Researcher: How does a small protein grip a surface where lysines and arginines surround exposed aromatic rings and methionines? It must accommodate the charges while covering the nonpolar patches between them. The target is a DNA alkylation repair enzyme from Lactobacillales, possibly a single domain of it, and the binder is a 67-residue minibinder.

Target sequence: MFEMKANKANQAPMARYMRNQFQFLGLKTPQRKAASKAFIQASKTVPVAKMMEEIAELYDRDEREYQYVAIDVADANVKRLSFKDVKTLTKYIQVKSWWDTVDTWRKVFGDFVVLHPDEKRAVFDLFYQHDNFWMRRVAILLQLLEKETLDTELLAKAIEYDIDTDEFFIQKAIGWALRNYSKFNPAWVRRFVAEHHLSKLAVREGTKYL

Starting binder: MITAEEAKELIKKTREENPDDDDIDHFLDFLEYLIEKSPDPEEAMEIFDIYHKYGKELFFDDDFPPF

Folding the sequences together gives this model.
């Protein structure tokens, strides 16, 4: 069974940073990456069905770093995932949810979309208008790291759906997506901000570099 | 013991000292949110101290934004 050695000195501060919602082994990112390297490498050669079982088992563990490793496994194998596999993985957005895992999962789905641009709309639709706001945060941020390939119609749809949502993590996501995209298409972002009644938080974030 | 007003001033100063750091700007918005939700800023300031002591490598790689 895959296990990582705890670092007790870091357990309390790591848990406190996440508002004591989760137990931690106490492994900083370099230590976690080193301790999980062989496991993640081995995951690349197991059948996808077995890899999905390993992700589920890691997600059931108490210690938060095992959820981080589960996401790292998915990302290391993103080229091997079908749309059906991605759809199954999206359920983890709603399990033990906090910004640390949600935003890391977003990277996996963003990587999948870059590899499969013809499936971007289908992936977006898994998150768009979902009842759970963490899922909708992923809809807003799905294209966060894209430049010229960003689909402004999807970004606009995601923001417009949640424009009045009274949830910090949603308004932050809106601002963040606009700020990032403004570095590549400032005219579009200026027009979008002018044409919509965005929250004060989203406007401040989204226009920081305009 | 720091007051909510002192905590907000520290956040404002930190933001002003780091005008081009998107990651800390996101993190500071989260701390302001915590202070709004709580009558005692102590949790927010403990998280602030942890961020400054350990940085982003506590949890994530270079590409991951804070919080």
């Amino acid at each position: 069974m895959f296990e990582m050695k705890a670092n007790k000195a870091n357990q309390a501060p790591m848990a406190r940073y996440m508002r004591n919602q989760f137990q931690f082994l106490g492994l900083k990112t370099p230590q976690r990456k080193a301790a999980s390297k062989a496991f993640i490498q081995a995951s690349k050669t197991v059948p996808v069905a077995k890899m999905m079982e390993e992700i589920a088992e890691l997600y059931d563990r108490d210690e938060r770093e095992y959820q981080y490793v589960a996401i790292d496994v998915a990302d290391a194998n993103v080229k091997r995932l079908s749309f059906k596999d991605v759809k199954t993985l999206t359920k983890y957005i709603q399990v033990k949810s906090w910004w640390d895992t949600v935003d890391t999962w977003r990277k996996v789905f963003g990587d999948f979309v870059v590899l499969h641009p013809d499936e971007k709309r289908a992936v977006f639709d898994l998150f768009y208008q979902h009842d759970n706001f963490w899922m909708r945060r992923v809809a807003i941020l799905l294209q966060l790291l894209e430049k010229e390939t960003l689909d402004t119609e999807l970004l606009a749809k995601a923001i417009e759906y949640d424009i009045d949502t009274d949830e910090f993590f949603i308004q932050k996501a809106i601002g963040w997506a606009l700020r990032n995209y403004s570095k590549f298409n400032p005219a579009w972002v200026r027009r979008f901000v002018a044409e919509h009644h965005l929250s004060k938080l989203a406007v401040r974030e989204g226009t920081k570099y305009l | 013991m720091i007051t909510a007003e002192e905590a907000k001033e520290l956040i404002k100063k930190t933001r002003e000292e780091n005008p081009d750091d998107d990651d800390i700007d996101h993190f500071l918005d989260f701390l302001e949110y915590l202070i709004e939700k709580s009558p005692d800023p102590e949790e927010a300031m403990e998280i602030f101290d942890i961020y400054h002591k350990y940085g982003k490598e506590l949890f994530f790689d270079d590409d991951f934004p804070p919080f």

Modeller: All structures and outcomes here are computed, and none has been checked by experiment. The binder's second helix lies against target Phe168, Lys172 and Trp176, and its third against target Pro13, Arg16 and Tyr17. Its final loop reaches target Met18, Thr29 and Trp99. Each candidate is built from and compared with the reference, the best design so far.

Researcher: What happens with E57D and F59I in that loop?

Modeller: They are predicted to be tolerated, with no gain, so the reference stays. Binder Asp57 loses the backbone hydrogen bonding that Glu57 makes to target Thr29. Ile59 gives up target Met14 but still meets Tyr17, Met18, Phe24 and Tyr68, suggesting that a smaller hydrophobic side chain can cover much of this pocket.

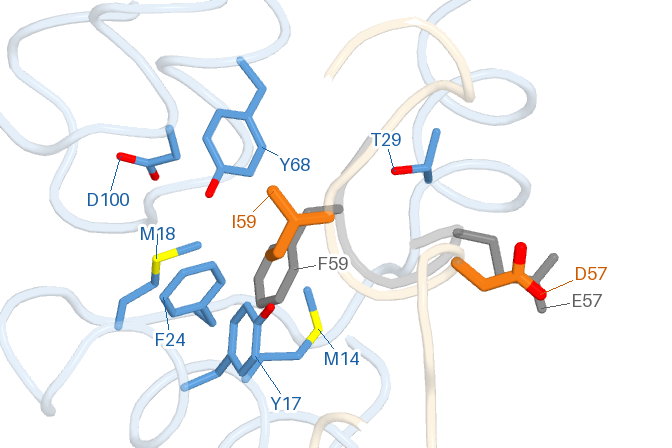
F59I and E57D near target Tyr17, Met18, Thr29 and Tyr68, with old side chains gray, new ones orange and target residues blue. Throughout, dashed lines are the polar contacts of just the one model drawn; the text counts only contacts that most of the models share.

Researcher: What about E43D, L58F and D61A?

Modeller: The modelled interface deteriorates sharply. In the third helix, the shorter Asp43 keeps the salt bridge to target Arg19 but loses Arg16. Binder Phe58 adds contact with target Asn10 and Pro13, while Ala61 gives up only glancing contacts. Farther away, binder Asp22 and Asp25 lose bridges to target Lys183 and Arg179, respectively. The binder may be shifting, though no single substitution can be blamed.

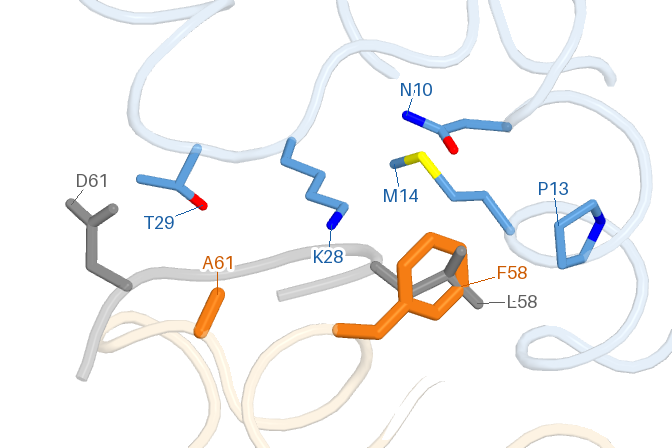
L58F and D61A near target Asn10, Pro13 and Thr29, with the old binder laid onto the new pose.

Researcher: How do Y54L, L58I and F60S fare?

Modeller: They are level with the reference by the score and are not kept. Binder Leu54 still touches target Pro13, and Ile58 trades target Lys28 for Tyr17 and a backbone hydrogen bond to Thr29. Ser60 loses the ring's contact with target Trp99 and Asp100. Gains, including a salt bridge from binder Asp40 to target Arg16, may offset the losses.

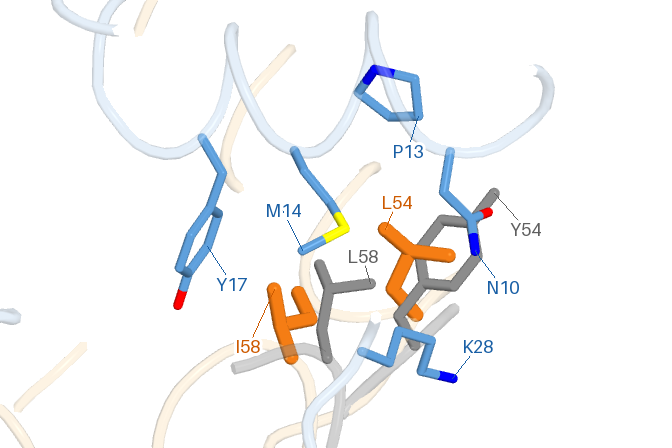
L58I and Y54L beside target Pro13, Met14, Tyr17 and Lys28.

Researcher: And E32D, E46Q and I50Q, all in helices?

Modeller: This candidate is predicted to bind worse. Neutral Gln46 cannot keep the salt bridge to target Arg16, and polar Gln50 leaves target Tyr17, which isoleucine covers. Binder Asp32 loses a faint contact with target Arg204, and Asp22 loses its salt bridges. Both charge pairing and nonpolar coverage appear to suffer.

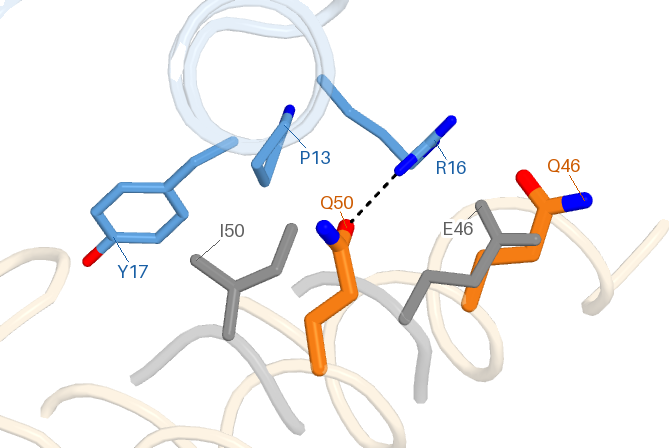
I50Q and E46Q with target Pro13, Arg16 and Tyr17.

Researcher: What does Y51R do alongside F59I?

Modeller: The modelled interface holds about steady, and the reference is unchanged. In the third helix, Arg51 hydrogen-bonds to target Tyr17 where tyrosine rests against it. Binder Ile59 retains target Tyr17, Met18 and Tyr68 but loses Met14 and Phe24. Binder Leu58 now also reaches that Tyr17, perhaps compensating.

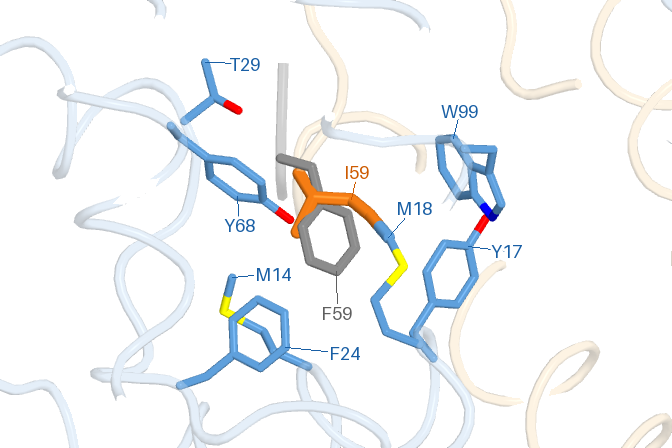
F59I among target Met14, Tyr17, Met18, Phe24 and Tyr68.

Researcher: What comes of F60N and P65I?

Modeller: Both together are predicted to be tolerated, but they are not adopted. Binder Asn60 keeps the backbone hydrogen bond to target Thr29 while losing contact with Trp99 and Asp100. Ile65 lies against target Trp176, as proline does. With serine also accommodated at binder position 60, the ring there seems dispensable.

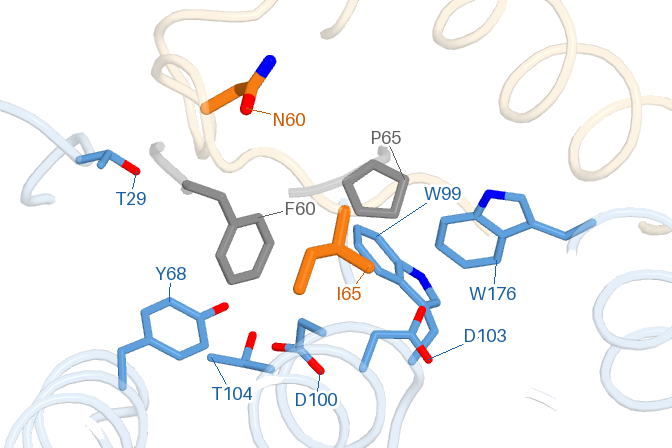
F60N and P65I near target Thr29, Trp99, Asp100 and Trp176.

Researcher: How about E43Y, L58M and F59Y?

Modeller: They are predicted to destabilize the complex. Binder Tyr43 replaces salt bridges to target Arg16 and Arg19 with hydrogen bonds to the target backbone. Met58 loses target Lys28, and Tyr59 loses target Phe24, Tyr68 and the backbone bonds to Thr29 and Arg32. A hydroxyl may fit this largely nonpolar pocket poorly, although its effect is not isolated.

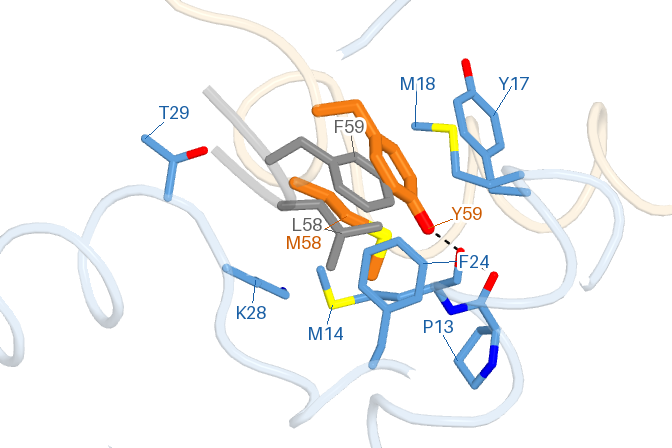
F59Y and L58M with target Met14, Tyr17, Met18, Phe24 and Lys28.

Researcher: What happens with D29T and P65I?

Modeller: The modelled interface improves, and this candidate becomes the reference. In the second helix, Asp29 bridges to target Lys172 and Arg204 but sits close to the negative Glu205. Binder Thr29 instead hydrogen-bonds to both Arg204 and Glu205, plausibly relieving repulsion. Ile65 only grazes target Trp176. Binder Glu32 gains a salt bridge to target Arg204, and Phe67 a backbone hydrogen bond to target Asp103. The threonine offers the clearer explanation, but neither substitution appears alone.

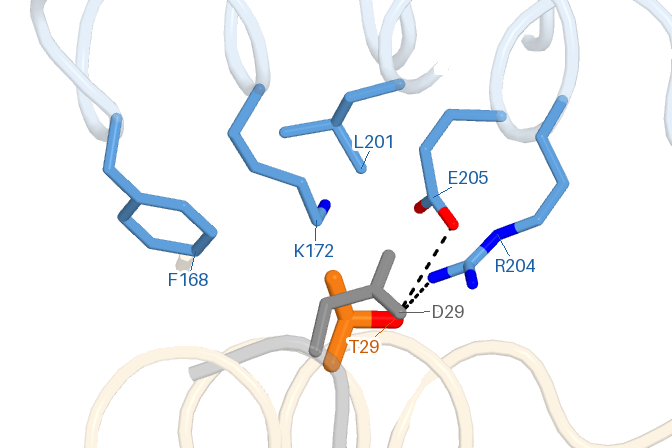
D29T beside target Phe168, Lys172, Arg204 and Glu205.

Researcher: What do Y54L, L58I and P66N do?

Modeller: Predicted binding is about the same, so they are not carried forward. Binder Leu54 and Ile58 keep target Pro13 and Met14, respectively, and lose Lys28, while Ile58 adds target Tyr17. In the loop, Asn66 extends proline's contact with target Trp99 to Asp103 and Trp176, but binder Phe64 leaves Asp103. These exchanges seem to balance.

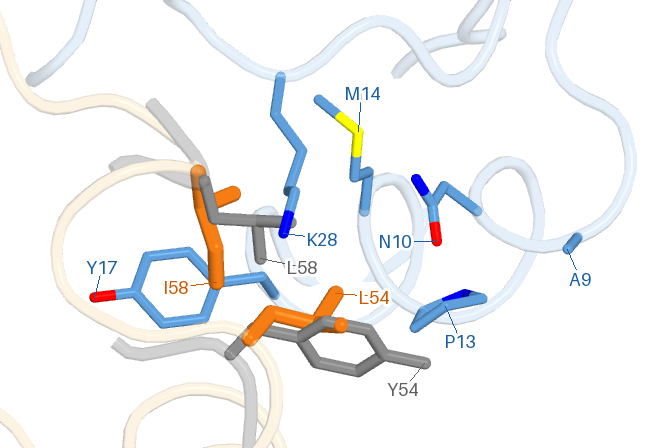
L58I and Y54L near target Pro13, Met14, Tyr17 and Lys28.

Researcher: And Y33H with F59I?

Modeller: That pair is far inferior by the score. In the second helix, His33 still touches target Phe168, yet binder Ile59 loses the entire pocket that phenylalanine occupies. Because F59I is tolerated in earlier candidates, suspicion falls on the smaller, more polar histidine, or on the combination in this reference. The local contacts do not explain why the loop disengages.

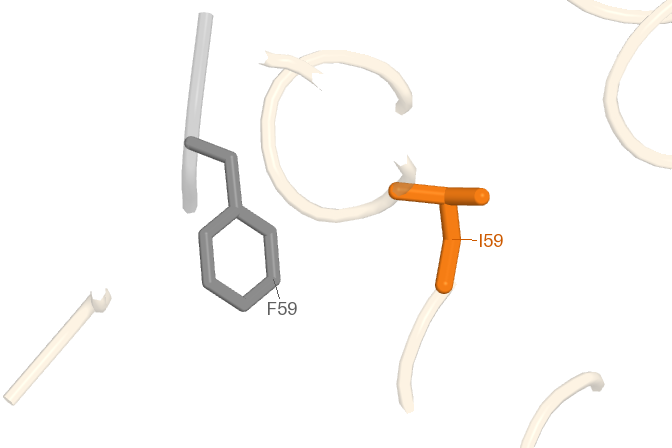
F59I with the old binder laid onto the new pose and no target residue close enough to draw.

Researcher: What about K12E, H26K and P66D?

Modeller: They are predicted to be severely damaging. The binder has no reliable placement, so its new contacts are unknown. In the reference, binder Lys12 makes no lasting contact, Pro66 meets target Trp99, and His26 in the second helix lies against target Trp176 and hydrogen-bonds to Lys172. A lysine there could repel Lys172, but that is an inference.

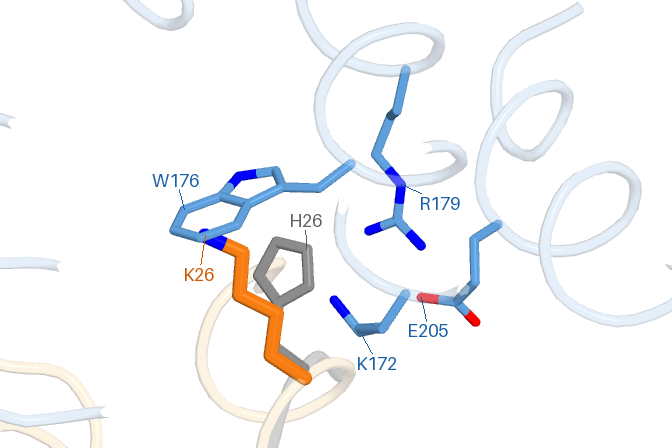
H26K near target Lys172, Trp176 and Arg179, with the variant laid onto the earlier design's pose.

Researcher: How do D20L and E57K fare?

Modeller: The candidate is predicted to bind much worse. In the loop before the second helix, Leu20 loses a marginal contact with target Tyr209. Binder Lys57 loses glutamate's backbone hydrogen bonding to target Thr29 and only brushes Pro30. Asp57 loses those bonds too without an evident penalty, so the cause may instead be positive charge near target Lys28, or the substitution at position 20.

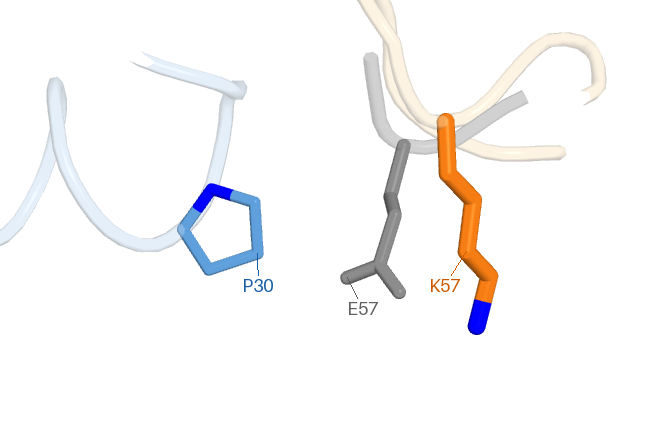
E57K beside target Pro30.

Researcher: What comes of D20E, L34A and I65F?

Modeller: Together they are predicted to destabilize the complex greatly. Binder Glu20 remains peripheral, and Phe65 makes fuller contact with target Trp176. In the second helix, however, Ala34 no longer reaches target Arg19, binder Phe30 leaves target Trp98, and binder Thr29 loses its hydrogen bond to target Arg204. That helix may be seated less well.

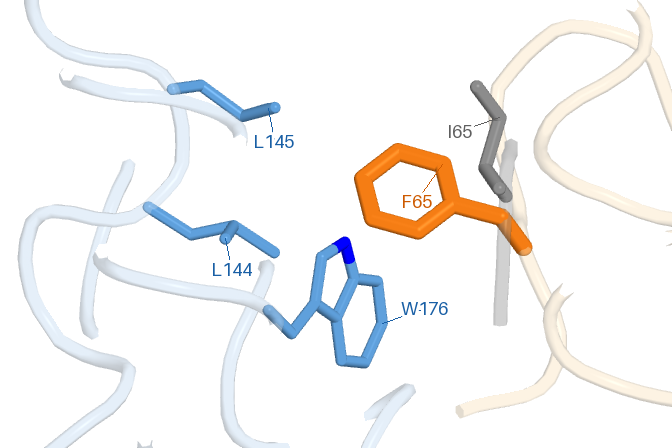
I65F with target Leu144, Leu145 and Trp176.

Researcher: And H26K with F64Y?

Modeller: The modelled interface deteriorates severely, leaving no trustworthy bound arrangement. The reference uses binder His26 against target Lys172 and Trp176, and Phe64 against target Asp103 and Thr104. Both candidates containing H26K end this way, which suggests that lysine suits this basic patch poorly, though the hydroxyl on Tyr64 could contribute.

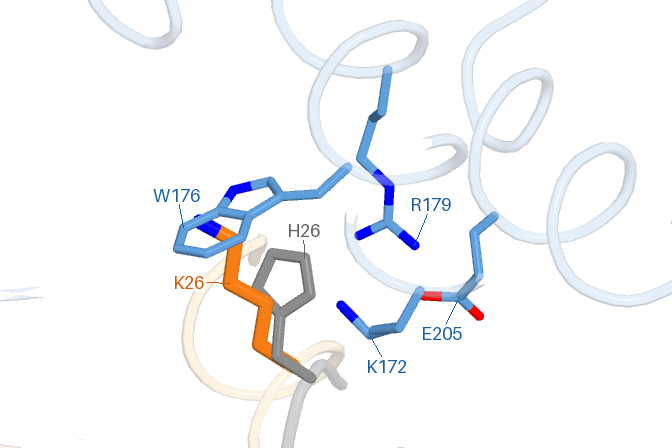
H26K beside target Lys172, Trp176, Arg179 and Glu205, with the variant laid onto the earlier design's pose.

Researcher: What do L34E and F59Y do?

Modeller: They are predicted to be strongly damaging. Binder Glu34 turns leucine's contact with target Arg19 into a salt bridge. Tyr59 hydrogen-bonds to the backbone of target Met14 but loses Met18, Phe24 and Tyr68. As before, tyrosine misses part of the pocket, and the new polar bonds apparently do not compensate. Binder Thr29 and Phe30 also lose the same contacts as in the L34A candidate, so either substitution may matter.

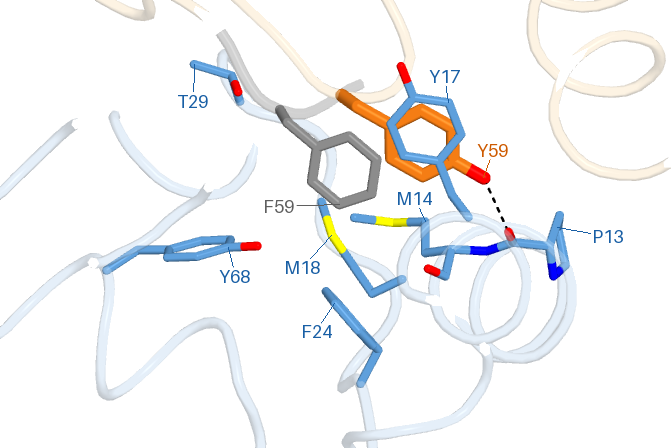
F59Y among target Met14, Tyr17, Met18, Phe24 and Tyr68.

Researcher: How about Y33L and I50M?

Modeller: This candidate is greatly inferior by the score, and its position on the target is uncertain. In the reference, binder Tyr33 lies against target Phe168, and Ile50 against target Pro13, Arg16 and Tyr17. Both replacements are hydrophobic, so shape may matter here: one removes an aromatic ring, and the other swaps a branched side chain for a flexible one.

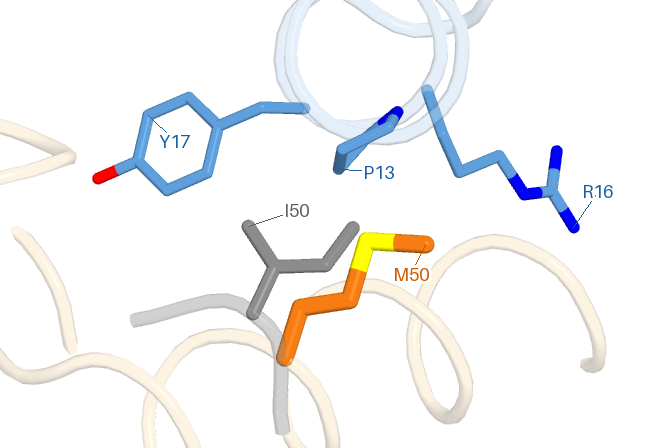
I50M near target Pro13, Arg16 and Tyr17, with the variant laid onto the earlier design's pose.

Researcher: What happens with F64E and I65E?

Modeller: Binding is predicted to be much worse. Binder Glu65 gains salt bridges to target Lys172 and Arg179 and a hydrogen bond to Trp176. Glu64, however, loses phenylalanine's contacts with target Asp103 and Thr104, perhaps because Asp103 repels it. Burying charges also costs hydration, which new salt bridges need not repay.

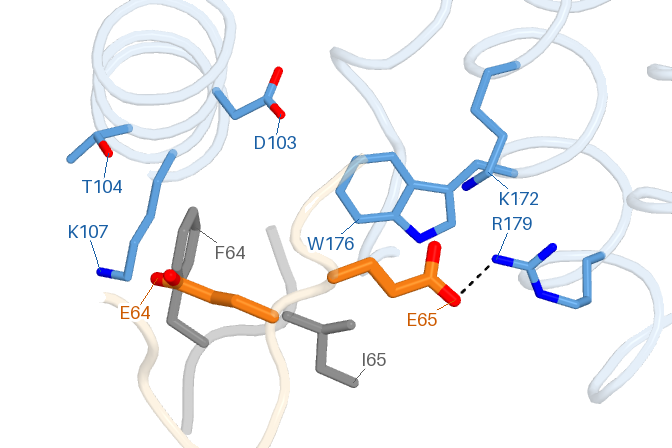
I65E and F64E with target Asp103, Thr104, Lys172, Trp176 and Arg179.

Researcher: What about F27L, Y51R and P66N?

Modeller: They are predicted to be advantageous, and this candidate becomes the reference. In the second helix, Leu27 preserves phenylalanine's contact with target Tyr17, which Arg51 now only skims. Binder Asn66 trades target Trp99 for Trp176 and makes backbone hydrogen bonds to Asp103 and Arg137. Nearby, binder Phe60 gains target Tyr68, and Phe64 exchanges target Asp103 for Leu145. Replacing proline frees a backbone amide and may let the loop settle differently. Still, P66N and Y51R each appear in neutral candidates, so credit belongs to the combination.

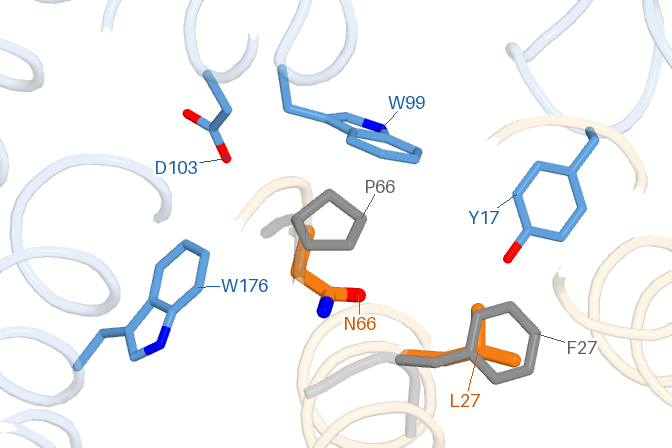
P66N and F27L near target Tyr17, Trp99, Asp103 and Trp176.

Researcher: Which design is best overall?

Modeller: That candidate, which carries F27L, D29T, Y51R, P65I and P66N. It is predicted to bind better than the start, with a confidently modelled interface.

Final binder: MITAEEAKELIKKTREENPDDDDIDHLLTFLEYLIEKSPDPEEAMEIFDIRHKYGKELFFDDDFINF

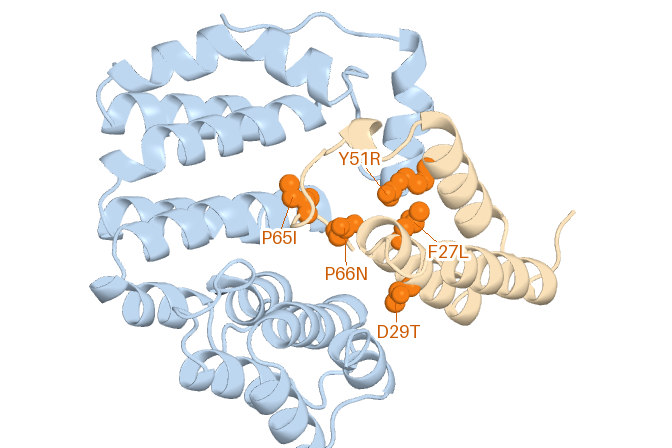
The whole final complex, with the target pale blue, the binder pale orange and side chains that differ from the start as orange spheres.

Researcher: What does this target want from a binder?

Modeller: Along the second helix, the predictions favor acids at positions 22, 25 and 32 facing target Arg179, Lys183, Lys208 and Arg204, but a neutral hydrogen-bonding residue at 29 beside target Glu205. They favor keeping binder His26 against target Trp176, and aromatic rings at 30 and 33 against target Phe168. Along the third helix, they favor glutamates at 43 and 46 for target Arg19 and Arg16, with isoleucine at 50 covering target Tyr17.

In the loop, they favor phenylalanine at 59, with isoleucine sometimes tolerated, and backbone hydrogen bonds to target Thr29, Asp103 and Arg137. The best design also has Phe64, Ile65 and Asn66, while binder positions 51, 54 and 60 appear more forgiving.

Because the substitutions come in groups, the warnings are tentative. The predictions disfavor lysine at binder position 26 or 57, tyrosine at 59, and replacing binder Tyr33, Leu34 or Phe64. Above all, they favor preserving well-fitted nonpolar contacts over trading them for an extra salt bridge.